Client: What is the target, and where is the site?

Consultant: It is a Pseudomonas stress-response A/B barrel domain-containing protein. The site spans a helical stretch, neighbouring strands and adjoining loops. Every structure and outcome here is predicted, not measured.

Client: The target sequence is: MSVHSVIIVWLKEPTNEEHIARLTRACESLRDIPGVREVRFGPRAELDRVSPADDTFDFGTIVTFDSLQAARDYGPHPIHQQAAQVNLQLVERFHSFYFET

The starting binder, a nanobody numbered sequentially along its chain, is: EVQLVESGGGLVEAGGSLRLSCVASGLTDSILFMAWFRQVPGQEREFVSHIFVYLGLTYYADSVKGRFTISRDNAKNAMYLQMNELKPDDTAVYYCAALVNSDKPLRKPEGYDFWGQGTQVTVSS

Predicted structure:
Amino acid sequence: MSVHSVIIVWLKEPTNEEHIARLTRACESLRDIPGVREVRFGPRAELDRVSPADDTFDFGTIVTFDSLQAARDYGPHPIHQQAAQVNLQLVERFHSFYFET
Amino acid sequence: EVQLVESGGGLVEAGGSLRLSCVASGLTDSILFMAWFRQVPGQEREFVSHIFVYLGLTYYADSVKGRFTISRDNAKNAMYLQMNELKPDDTAVYYCAALVNSDKPLRKPEGYDFWGQGTQVTVSS
């Protein structure tokens, strides 16, 4: 069983390359957390057709964990706390979801 | 429903300090952010500071960073704003607010679902 955290963000300054670089480094640091199997992240995919999919957000992150317990341990982990603080400084709003496979 | 009650406002000389309190009651488990806003008559409510309840992470408006400190006592469902080095420009009604839906703007009044009645802070020169 794998658990996945999905975070969708709207950035305060979505065209600010320095902000994107800081966000990217924060996301990369999550790979160092025990129990994190995979981290994927990037800007909204630009699709040419209109669909029911939301196209207003700026950046997405998926973190995959080995277990539900690994996902629970992730929250208070110092590396996650540092990454979350970077996110808080850069985002206007966000959505957070967890699901399992 | 969440109910918010502010206290601790008053009159203070420039350079002084005040501590504001906000006590939350009702369905408080749904709160994601607690914030302080302030308002001068005739102006829009201005963001001061908020705390992300889950992780305890804080954020400050540039105008108060370094002088104000937001904190939370989870056991009491209380939030505090320690205001140091107060300036006349800090004079306003201070409002406690709670956000339960993170898909709304985190630092604008329209993102906040519940509001207290406000407490007056007056800083004399």

In the first round, would Leu55Pro be expected to raise or lower binding relative to this template, our running best?

Consultant: Lower it, most likely. Leu55 in CDR2 rests against the target's helical His80, whereas proline only grazes Gln81. The compact ring probably lacks the reach.

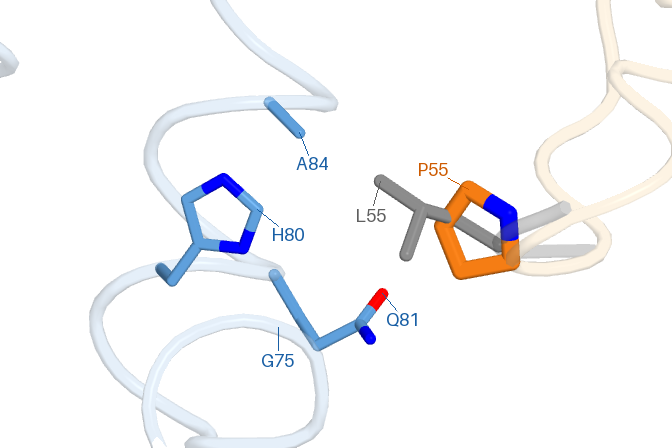
Leu55Pro near target His80 and Gln81, with the old side chain gray, the new one orange and target residues blue. Throughout, dashed lines are the polar contacts of just the one model drawn; the description keeps to bonds found in a majority of the models.

Client: What is the expected effect of Pro105Ser?

Consultant: Essentially none. Pro105 in CDR3 brushes target Glu92 and Arg93. Serine adds a hydrogen bond to Glu92, perhaps offset by lost rigidity. The template keeps proline.

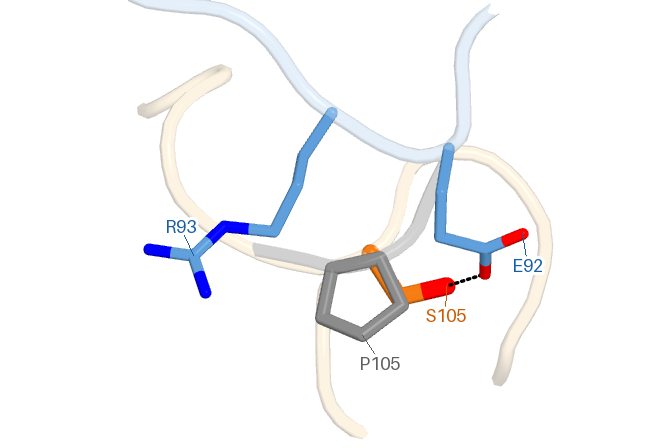
Pro105Ser near target Glu92 and Arg93.

Client: Does Leu55Ile push predicted affinity up or down?

Consultant: Down, by prediction. Isoleucine also loses the packing on target His80, merely skimming Gly75, Gln81 and Ala84. It is as hydrophobic as leucine, so shape seems to matter. Leu55 stays.

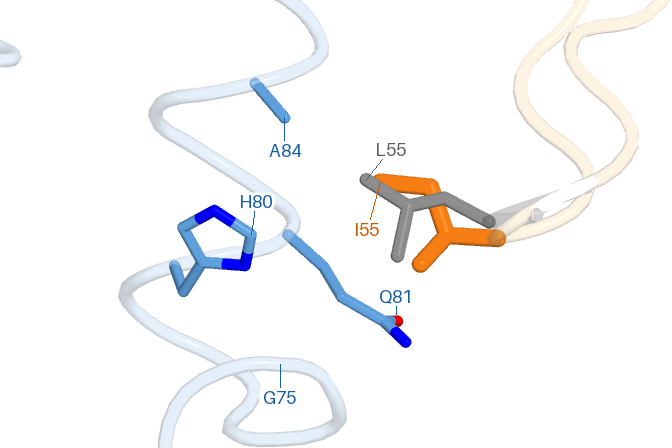
Leu55Ile near target Gly75, His80, Gln81 and Ala84.

Client: Is the Pro105Asn variant expected to bind more poorly than the template?

Consultant: Yes, it is predicted to. Asparagine has only proline's faint contact with target Glu92 and Arg93. It may give up rigidity without the compensating bond that serine makes.

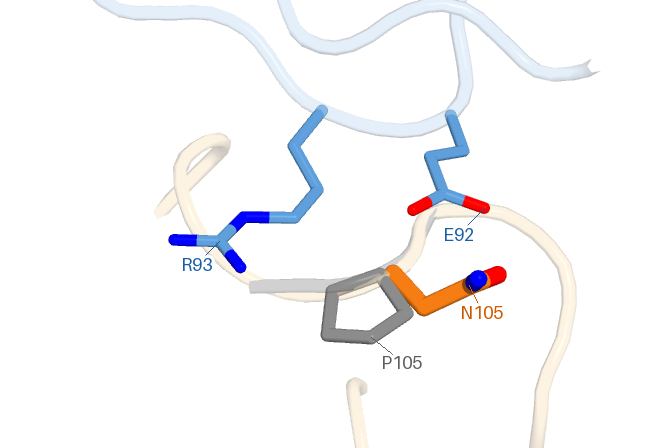
Pro105Asn near target Glu92 and Arg93.

Client: Is Tyr59Lys an improvement?

Consultant: No, a large predicted regression. Tyr59 in CDR2 hydrogen-bonds to target Lys12 and lies against Gln89. With lysine, no reliable binding arrangement emerges. Losing the ring and putting a positive charge near Lys12 could both hurt.

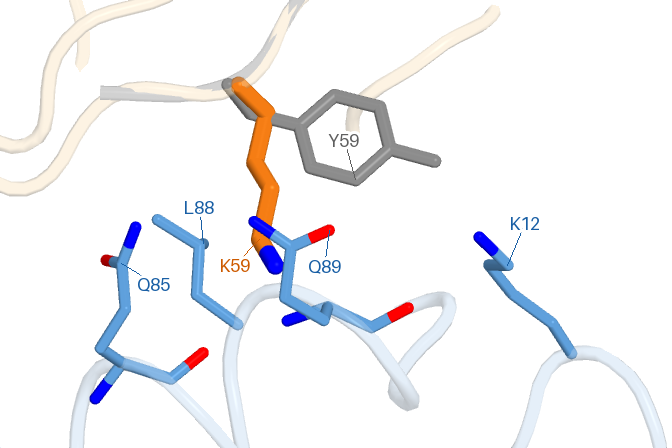
Tyr59Lys laid onto the template's pose, near target Lys12, Leu88 and Gln89.

Client: After Lys104Ala, does modelled binding go down?

Consultant: No, it is expected to stay level. Both side chains sit at the fringe of target Glu92 and Arg93. Elsewhere in CDR3, Asp103 gains a salt bridge to Arg93 while Ser102 loses its hydrogen bonds and packing with target Phe94, possibly an even trade. The template is still the starting design.

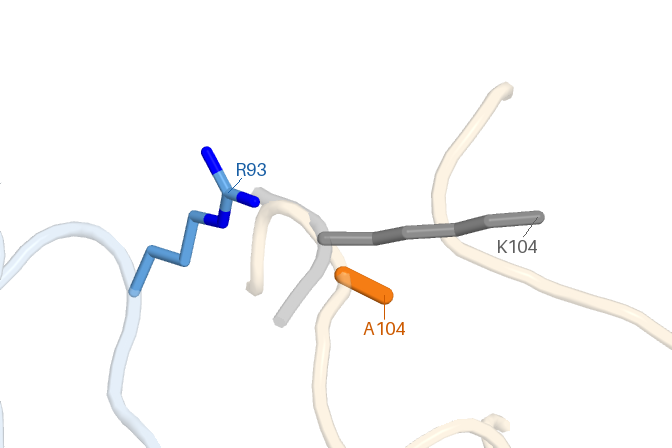
Lys104Ala near target Arg93.

Client: Would Ser102Asp be predicted to raise or lower binding?

Consultant: Raise it, most likely. Serine packs against target Phe94 and hydrogen-bonds to its backbone. Aspartate instead packs against Phe94 and His95, and hydrogen-bonds to His95 and to Ser96, including its backbone. The carboxylate's two accepting oxygens seem to suit this strand, outweighing the binder's loss of Asp103's bond to His95 and Leu106's packing on Arg93. This becomes the template.

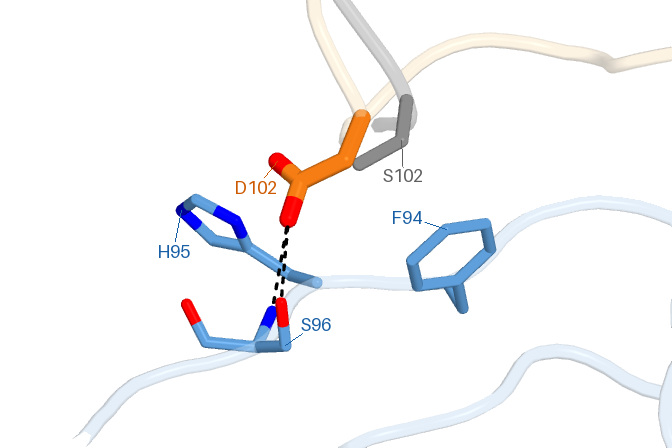
Ser102Asp near target Phe94, His95 and Ser96.

Client: What effect should I expect from His50Tyr?

Consultant: Sharply diminished predicted binding. Either residue at this CDR2 position only grazes target Leu88. The binder's Phe52 and Leu57 gain packing on Leu88, and Arg107 on Lys12, but Leu106 loses its packing on Glu92. The larger ring may displace its neighbours, though the contacts leave so large a drop unexplained.

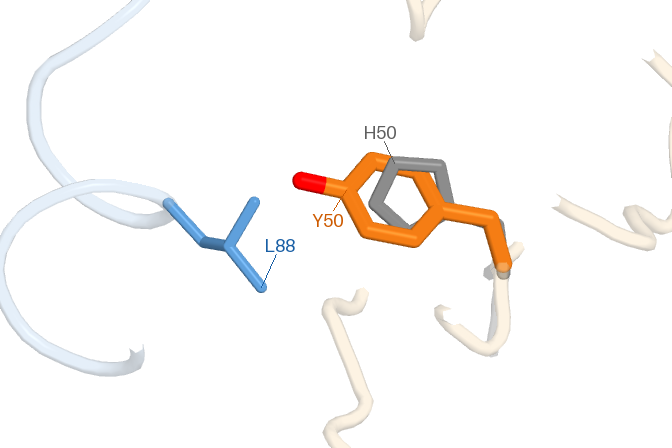
His50Tyr near target Leu88.

Client: Which way does Thr58His push computed affinity?

Consultant: Neither way, the predictions suggest. Both residues at this CDR2 position have only glancing contact with target Gln85, Leu88 and Gln89, so the side chain probably contributes little. Thr58 stays.

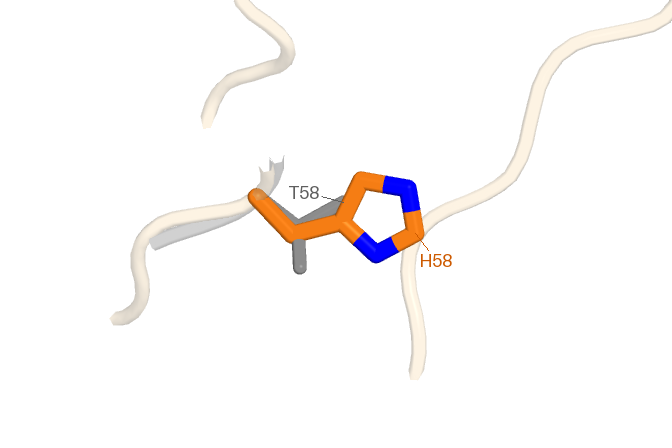
Thr58His, with no target residue close enough to be drawn.

Client: Is the Phe33Gly variant predicted to be a poorer binder than the template?

Consultant: Yes, far poorer in the predictions. Phe33 in CDR1 presses against target Leu88 and Phe94, a hydrophobic patch joining helix and strand. Glycine has no side chain to cover it, which probably explains why the complex has no dependable pose.

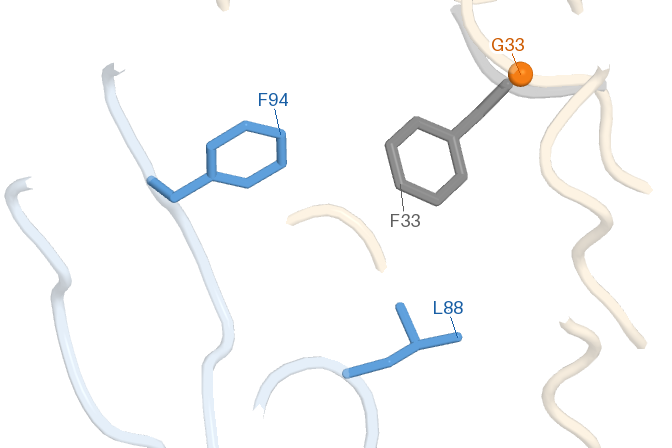
Phe33Gly laid onto the template's pose, near target Leu88 and Phe94.

Client: Does Arg107Leu improve modelled binding?

Consultant: No, it is a major predicted setback. Arg107 in CDR3 sits near the like-charged target Lys12, but hydrogen-bonds to the backbone of Leu88 and Val91. Leucine removes the charge and packs against Lys12, yet cannot make those bonds. They apparently matter more than the repulsion.

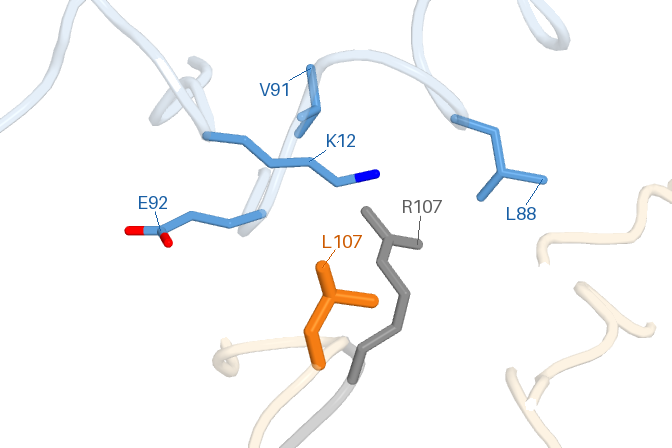
Arg107Leu near target Lys12, Leu88 and Val91.

Client: Is binding expected to fall after Leu99Met?

Consultant: No, it is predicted to rise instead. Neither residue keeps steady contact with the target, so the interface offers no explanation. Flexible methionine might help CDR3 settle. It joins Asp102 in the template.

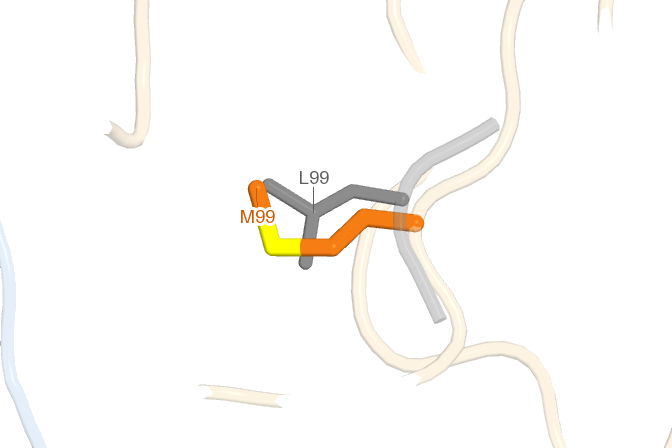
Leu99Met, with no target residue close enough to be drawn.

Client: Would Phe33Leu+Leu57Pro+Asp103Leu be expected to raise or lower binding?

Consultant: Lower it greatly, most likely, with no trustworthy pose. In the template, Phe33 covers target Leu88 and Phe94, and Leu57 in CDR2 lies on Ala84 and Gln85. Asp103 forms a salt bridge with Arg93, pairs its backbone with Phe94 and packs against His95. The mutations shrink two hydrophobic side chains and remove that charge, but none can be blamed alone.

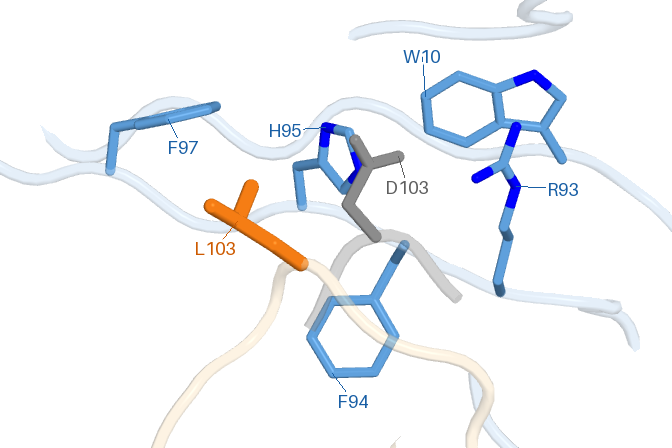
Asp103Leu near target Arg93, Phe94 and His95.

Client: What is expected of Leu55His+Thr58His+Leu106Lys?

Consultant: Much weaker predicted binding, with no credible pose. The template's Leu55 packs against target His80 and Gln81, while Leu106 in CDR3 packs against Glu92 and Phe94 and pairs its backbone with Glu92. Thr58His alone is neutral on an earlier template, so suspicion falls on making the two leucines polar, though their effects cannot be separated.

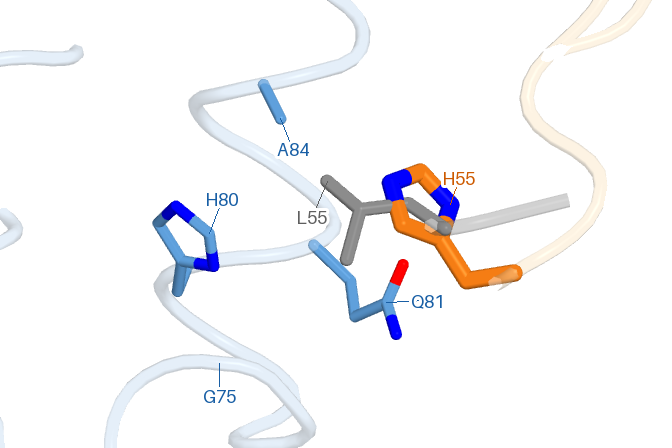
Leu55His laid onto the template's pose, near target His80 and Gln81.

Client: Does Phe52Leu+Val100Leu+Lys104Arg move predicted affinity up or down?

Consultant: Up, as modelled. Phe52 in CDR2 by now only brushes target Phe94, and leucine there has no lasting contact. Neither residue at CDR3 position 100 has any either, and Arg104, like lysine, skims Glu92, Arg93 and Phe94. The contacts do not explain the gain or single out a mutation. All three enter the template.

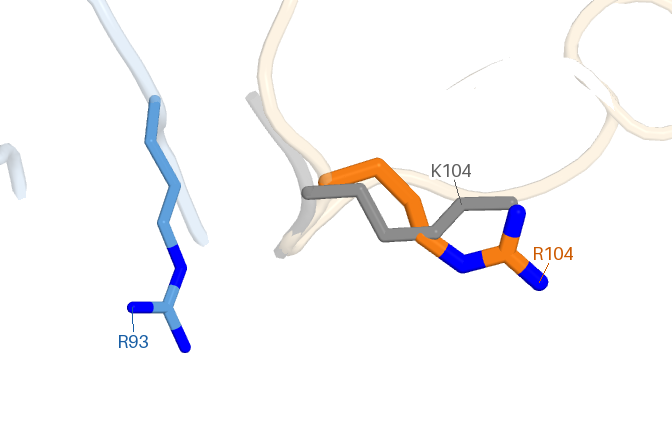
Lys104Arg near target Arg93.

Client: Is the His50Asn+Asp103Gln+Arg107Pro variant expected to bind more poorly than the template?

Consultant: Yes, far more poorly by prediction, and its placement is uncertain. His50 only grazes target Leu88, but glutamine cannot keep Asp103's salt bridge to Arg93, nor proline Arg107's bond to the Val91 backbone. Either loss could contribute, and none of the three is isolated.

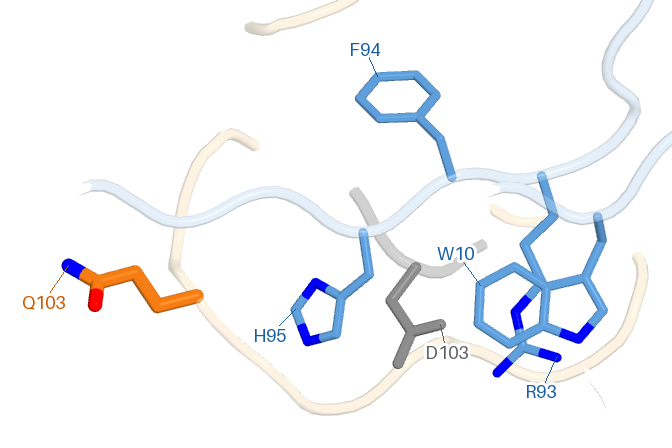
Asp103Gln laid onto the template's pose, near target Arg93, Phe94 and His95.

Client: Which design is best overall?

Consultant: The one carrying Phe52Leu+Leu99Met+Val100Leu+Ser102Asp+Lys104Arg. It is predicted to bind far better than the start, with a confidently modelled interface.

Its sequence is: EVQLVESGGGLVEAGGSLRLSCVASGLTDSILFMAWFRQVPGQEREFVSHILVYLGLTYYADSVKGRFTISRDNAKNAMYLQMNELKPDDTAVYYCAAMLNDDRPLRKPEGYDFWGQGTQVTVSS

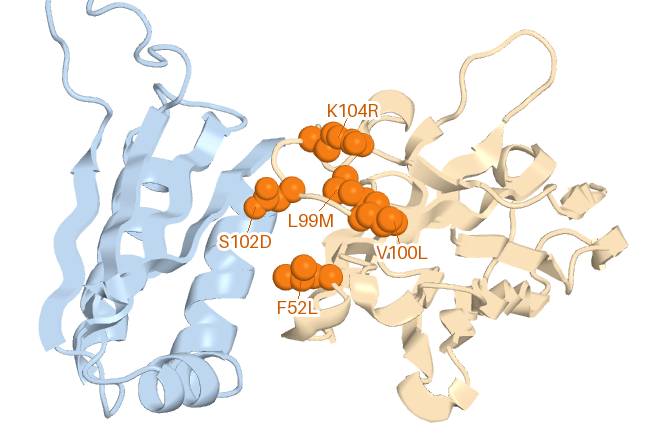
The whole final complex, with the target pale blue, the binder pale orange and side chains that differ from the start as orange spheres.

Client: What does this target want from a binder?

Consultant: The predictions favor hydrophobic cover for its helix and the adjoining patch: the binder's aromatic Phe33 over Leu88 and Phe94, Leu55 on His80 and Gln81, and Leu57 on Ala84 and Gln85. Tyr59 supplies both a ring for Leu88 and Gln89 and a hydrogen bond to Lys12.

Along the target's strand, they favor the binder's Asp102 bonding to His95 and Ser96, Asp103 opposite Arg93, and Leu106 against Glu92 and Phe94, with Arg107 donating a hydrogen bond to the Val91 backbone. Support for Leu57, Asp103 and Leu106 comes only from contacts and combined mutations.

Binder positions 58 and 104 appear tolerant, and changes without direct contact, such as Met99, can help. The predictions argue against glycine at 33, tyrosine at 50, proline or isoleucine at 55, lysine at 59, asparagine at 105, and trading Arg107 for a hydrophobic residue just to relieve a charge clash.